# Design review: a minibinder for methylmalonyl-CoA mutase

The target is methylmalonyl-CoA mutase from Paenibacillus, possibly one domain of it. No binding was measured for anything described here; every structure and every outcome is a computed prediction.

Target sequence: MNSTHPGFGSETKRPPTVLIAKCGLDGHDRGALVVARGLREEGFAVFYTGIRRTPEEVARQAVDVAADCVGLSSLAGAHLTIVPRLVDALRDAGWRGLLVVGGIIPAADEPALRATGVAAVFRPHQRVSEAAAFLRDALHTANGIFGENEVG

Starting binder sequence: GKKKKKAKKLIKKFIKFLKKVKKKNGKISKKEQKKLKKLLKEFLKKRKSFSLSPSEVATIKAILKKIDKGSPNYFFIVNALFAILAQALRRLQ

Predicted complex (target, then binder):
């Protein structure tokens, strides 16, 4: 077991917050709802946008709920066009969190998505607990907790 | 042993640099851009020491390509790099 006992959020007194988003013409929400439930069971505060949101609507909601992470759920194959637009919308809204993408994403597309700033791509076969562990670790690293190992 | 300790040190230095880039809202100087490229290339050169996956290697190469073409979104690229570095550090633990 790693040395991080209380998990994410122990110093802030509130759980890490994830916004699960469906963007563009993608109307497939079954997987997004399963992921949202699983992340709530893992101790995250989870919000869900509903289907067919614009990138600007997602970005506004990410700010409104103070999301630490936005997870774009994508089954419709438009990820190479939607993800760059979402990145721009999130930046323009001043949002500074972690963006991840889940769903049916060809492996060949993953490097291009990550090069726009997607921190991780999750596949349908991966357990929600794996995603949760990744998010805890990545948020700790990004927030500088790694560099503050010593209480001092 | 010694190689693991050196690898961890490089990761920690890289993370410290990326925190500065994030704090500046991704607005980096030409010097910082060169330093970022140098760190990325060093990471690729030492990919075996960091146990980088093929996907992580491809991602770093794609980021280098975007930097060479100019004007990438450094703010979010930093988050993608944090994720790679966090996983690399975990593999060395």

## The far end of the binder's last helix

Round 1 made two changes in helix 4 of the binder, Phe82Ile and Leu89Arg. With both installed, the design was predicted to prove a superior binder, and it became the parent sequence. The starting design had no reliable modelled pose, so the old contacts are unknown. In the new model, Ile82 rested against the target's Thr141, while Arg89 formed a salt bridge with target Asp137 and a hydrogen bond to Thr141. A positive side chain facing an acidic residue probably helped, but the two changes were never separated.

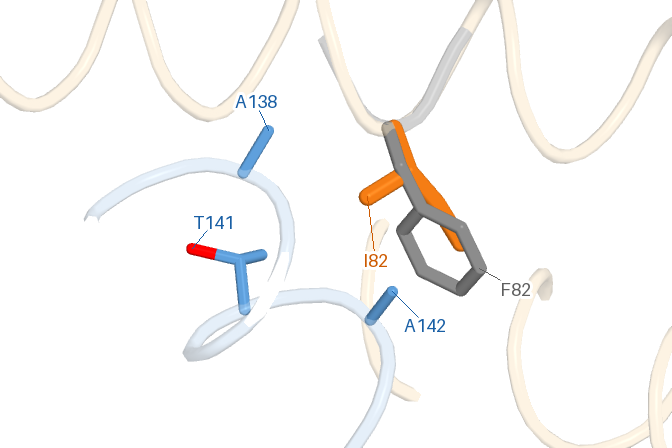
Phe82Ile, with the old side chain in gray, the new one in orange and target residues Ala138, Thr141 and Ala142 in blue. Each close-up shows one of several predicted models, with close polar atoms joined by dashes; the description keeps to bonds found in a majority of the models.

Round 2 combined Lys66Tyr, in helix 3, with Ile82Leu. The pair, compared with the parent sequence, was predicted to reduce affinity for the target by a large margin, so neither change was kept. Lys66 had lain along the target's Ala115 and Ile82 against Thr141. The variant gave no dependable pose, so the contacts cannot say which change did the harm, or how.

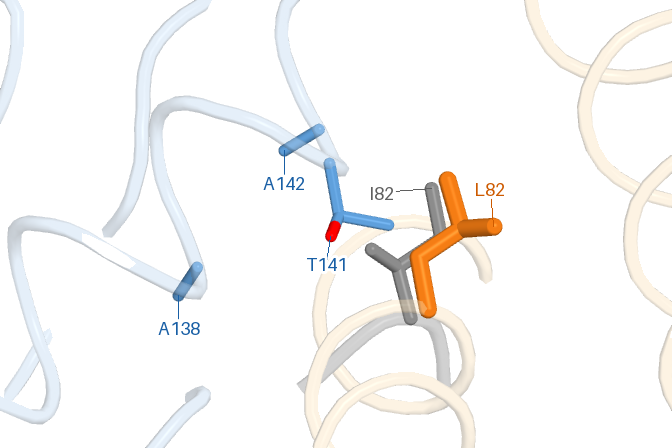
Ile82Leu, drawn with target residues Ala138, Thr141 and Ala142.

## The start of the last helix

Round 3 changed Phe76, near the start of helix 4, to leucine. The predicted affinity of the Phe76Leu variant, set against the parent sequence, came out ahead, and leucine was carried forward. Phe76 had touched the target's Val87, Leu90, Arg91, Trp95 and Gly117. Leu76 kept Val87, Trp95 and Gly117, gave up Leu90 and Arg91, and reached Leu99. The binder's Asn79 also gained a hydrogen bond to the backbone of target Arg96. The smaller side chain may simply have fitted this greasy pocket better.

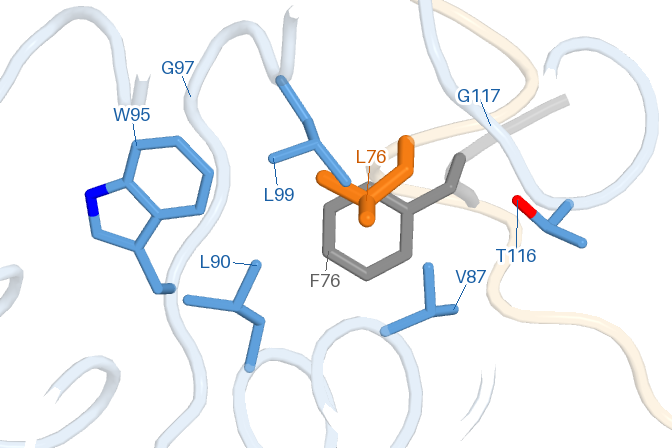
Phe76Leu, drawn with target residues Val87, Leu90, Trp95, Gly97, Leu99, Thr116 and Gly117.

Round 4 tried Leu76Met together with its neighbor, Ile77Val. With this pair installed, the design was predicted to prove an inferior binder, and the parent sequence stood. Met76 lost the contacts with target Val87, Trp95 and Leu99, keeping only a light touch on Thr116 and Gly117. Ile77 had grazed Ala115, Thr116 and Gly117; Val77 held no lasting contact. The likeliest reason is the lost hydrophobic contact, though the shares of the two changes are unknown.

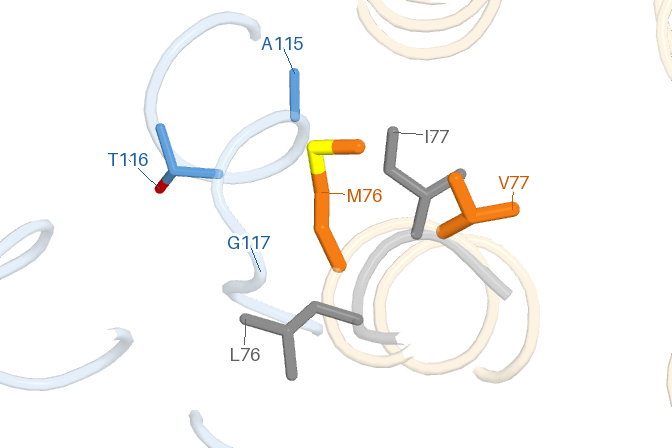
Leu76Met and Ile77Val, with the old binder laid onto the new pose, beside target residues Ala115, Thr116 and Gly117.

## The first and third helices, and the loop between the first two

Round 5 paired Lys22Met, in the loop after helix 1, with Ile63Lys, in helix 3. Compared with the parent sequence, the pair was predicted to reduce affinity for the target, and it was dropped. Lys22 had made a hydrogen bond to Arg96 of the target through its own backbone, and another to Asn143. Met22 instead lay against Ile145 and Phe146. Ile63 had sat on Ala115; Lys63 made a hydrogen bond to that residue's backbone. The whole pose moved, so the loss cannot be pinned on either change.

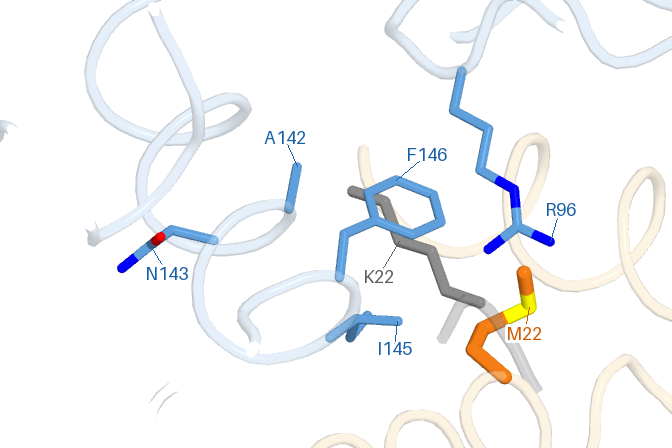
Lys22Met, drawn with target residues Arg96, Ala142, Asn143, Ile145 and Phe146.

Round 6 changed a single residue, Ile77Asp, on helix 4. The predicted affinity of this variant, set against the parent sequence, came out behind, and isoleucine stayed. Ile77 had lightly touched target Ala115, Thr116 and Gly117, whereas Asp77 touched only Gly117. Contacts from the binder's Lys19, Ile63 and Lys66 were lost as well. A negative charge is probably a poor substitute for a greasy side chain here.

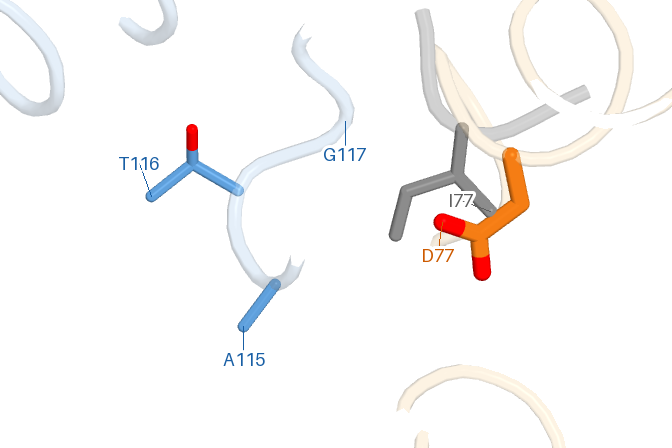
Ile77Asp, drawn with target residues Ala115, Thr116 and Gly117.

Round 7 brought in Lys19Arg, on helix 1, and Lys66Met, on helix 3. With both installed, the design was predicted to prove a far inferior binder, and both lysines were retained. Lys19 had made a hydrogen bond to the backbone of target Thr141, and Lys66 had rested on Ala115 and Thr116. No trustworthy pose emerged for the variant, so the cause stays open, even though Lys19Arg preserved the charge.

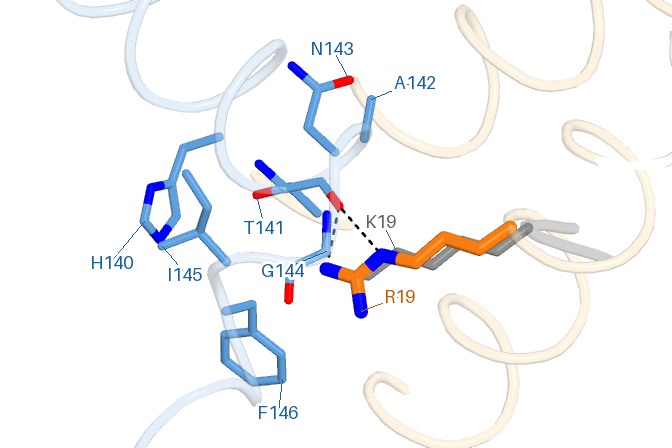
Lys19Arg, drawn with target residues His140, Thr141, Ala142, Asn143, Gly144, Ile145 and Phe146.

## The hydrophobic pocket and the loop beside it

Round 8 returned to position 76 with Leu76Ala. Compared with the parent sequence, this change was predicted to reduce affinity for the target, so leucine remained. Leu76 had filled in against target Val87, Trp95, Leu99 and Gly117. Ala76 made only faint contact, with Val87, Arg114, Ala115, Thr116 and Gly117, and the pose shifted. Alanine is probably too small to fill the space leucine occupied.

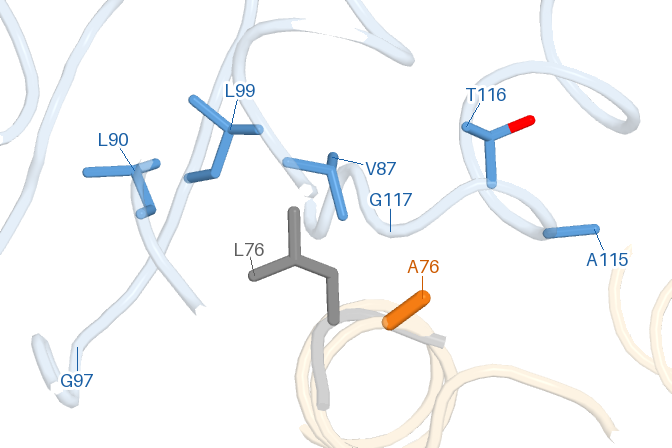
Leu76Ala, drawn with target residues Val87, Leu90, Gly97, Leu99, Ala115, Thr116 and Gly117.

Round 9 joined Ile63Val, in helix 3, to Asn73Arg, in the loop before helix 4. The predicted affinity of the double variant, set against the parent sequence, came out behind, and neither change was adopted. Val63 lost the contact with target Ala115. Asn73 had made a hydrogen bond to the backbone of Val87 and lain against Val87 and Arg91. Arg73 gained a salt bridge with Asp88 but lost that hydrogen bond and sat near Arg91, whose like charge may have offset the gain.

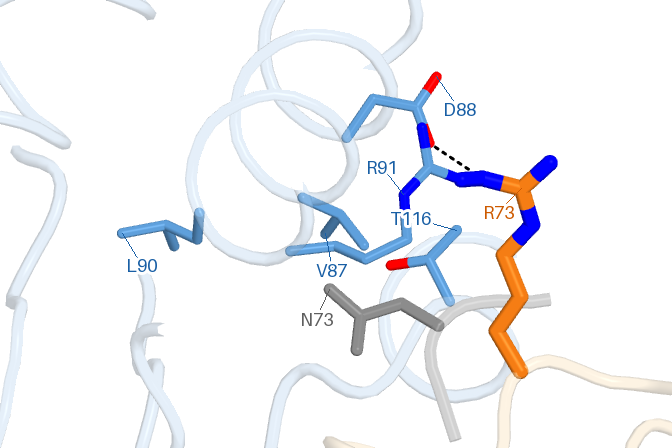
Asn73Arg, drawn with target residues Val87, Asp88, Leu90, Arg91 and Thr116.

## Phe75 and Asn79, facing the target's Arg96 loop

Round 10 altered two helix 4 residues, Phe75Ile and Asn79Leu. With the pair installed, the design was predicted to prove a far inferior binder, and the parent sequence was unchanged. Phe75 had lain on the target's Arg96. Asn79 had made hydrogen bonds to the backbone of Arg96 and Gly97 and touched Leu98. With no reliable pose for the variant, its contacts offer no explanation.

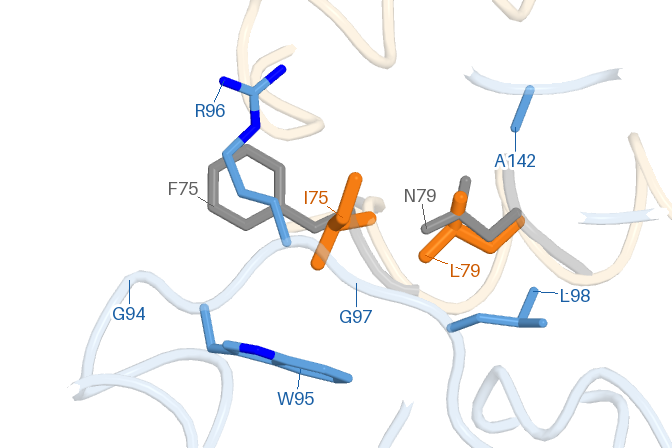
Asn79Leu and Phe75Ile, laid onto the earlier design's pose, beside target residues Gly94, Trp95, Arg96, Gly97, Leu98 and Ala142.

Round 11 tested Asn79Leu again, now with Lys24Glu in the loop after helix 1. This combination, compared with the parent sequence, was predicted to reduce affinity for the target severely, and it was set aside. Leu79 still touched target Gly97 and Leu98, but the hydrogen bonds to the backbone were gone, since leucine's side chain cannot form them. That loss probably mattered. Lys24's slight contact with Arg96 also disappeared, so the blame may be shared.

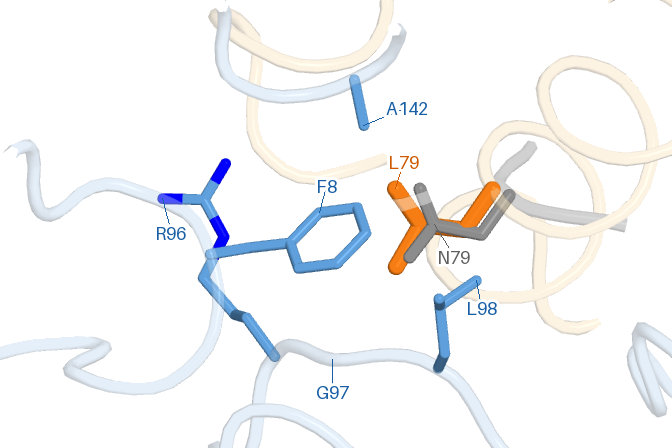
Asn79Leu, drawn with target residues Phe8, Arg96, Gly97, Leu98 and Ala142.

Round 12 made Phe75Leu alone. The predicted affinity of this variant, set against the parent sequence, came out behind, and phenylalanine was kept. Both side chains rested on target Arg96, so the listed contacts do not separate them. The missing aromatic ring, which can sit favorably against a positive charge, is a possible reason.

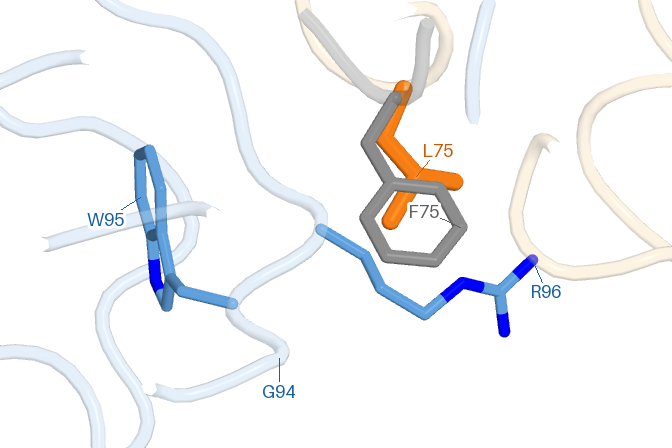
Phe75Leu, drawn with target residues Gly94, Trp95 and Arg96.

Round 13 put Phe75Met and Asn79Ala together. With both in place, the design was predicted to prove an inferior binder, and neither was carried forward. Met75 stayed on target Arg96 and Ala79 on Leu98, but alanine could not replace asparagine's side-chain hydrogen bonds to the backbone of Arg96 and Gly97. Their loss is a plausible contributor; the effect of Met75 was not isolated.

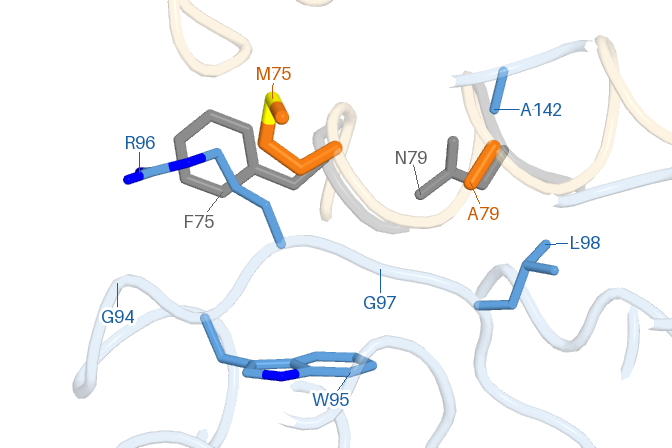
Asn79Ala and Phe75Met, drawn with target residues Gly94, Trp95, Arg96, Gly97, Leu98 and Ala142.

## Both ends of the first helix

Round 14 changed two helix 1 residues that had made no steady contact with the target, Lys8Leu and Leu18Arg. Compared with the parent sequence, the pair was predicted to enhance affinity for the target greatly, and it became the new parent sequence. Leu8 settled against target Phe146 and Glu150, and Arg18 made a hydrogen bond to the backbone of Ala142. Each side chain probably suited its new neighbors, greasy against Phe146 and polar against exposed backbone, but their shares are unknown. Lys19's hydrogen bond to Thr141 was lost along the way.

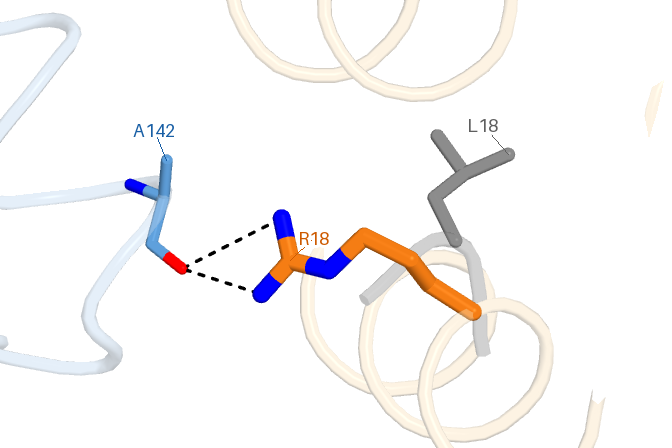
Leu18Arg, with the old binder laid onto the new pose, beside target residue Ala142.

## The binder's loops

Round 15 combined Asn25Gly, in the loop after helix 1, with Asn73Glu, in the loop before helix 4. The predicted affinity of the double variant, set against the parent sequence, came out far behind, and both asparagines stayed. Glu73 still lay on target Val87 and Arg91, but the hydrogen bond to Val87's backbone was missing, which may have cost more than an opposite charge near Arg91 returned. Gly25 traded a faint touch on Arg91 for one on Arg96, and its share is unknown.

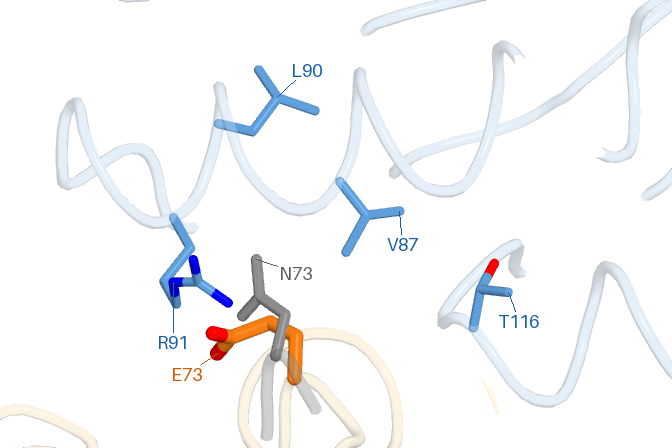
Asn73Glu, drawn with target residues Val87, Leu90, Arg91 and Thr116.

## What this target wants from a binder

The best design was the one from Round 14, carrying Leu8, Arg18, Leu76, Ile82 and Arg89. It was predicted to be far better than the starting design.

Final binder sequence: GKKKKKALKLIKKFIKFRKKVKKKNGKISKKEQKKLKKLLKEFLKKRKSFSLSPSEVATIKAILKKIDKGSPNYFLIVNALIAILAQARRRLQ

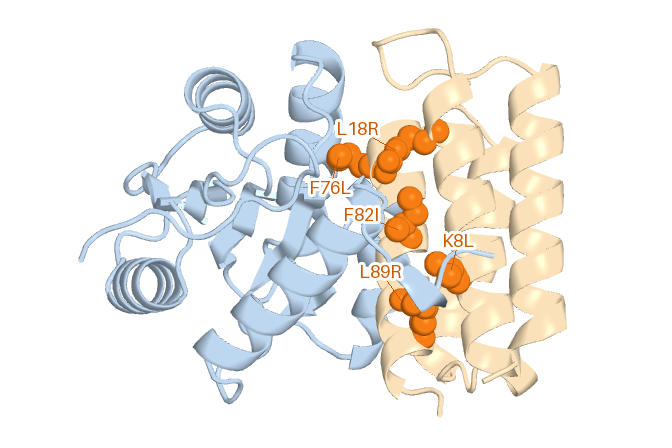
The whole final complex, with the target in pale blue, the binder in pale orange and the side chains that differ from the start as orange spheres.

The predictions favor a mid-sized greasy side chain at position 76, against Val87, Trp95, Leu99 and Gly117 of the target: leucine did better than phenylalanine or alanine, and methionine fared worse in a pair. Position 77 favors isoleucine and should not carry a negative charge.

Around the target's Arg96, they favor phenylalanine at 75 and a side chain at 79 that can bond to the backbone. Every replacement of Asn79 lost those bonds and fell behind, though always alongside another change. Asn73 looks similar: arginine and glutamate both lost its bond to Val87, again in pairs.

Along helix 1, a greasy residue at 8 near Phe146 and arginine at 18 near Ala142 are favored as a pair. So are isoleucine at 82 and arginine at 89, where the final model places the arginine in a salt bridge with Glu150 rather than Asp137. Changes at Lys19, Lys22, Ile63 and Lys66 all fell behind, but only in combinations, so caution there is wiser than a firm rule.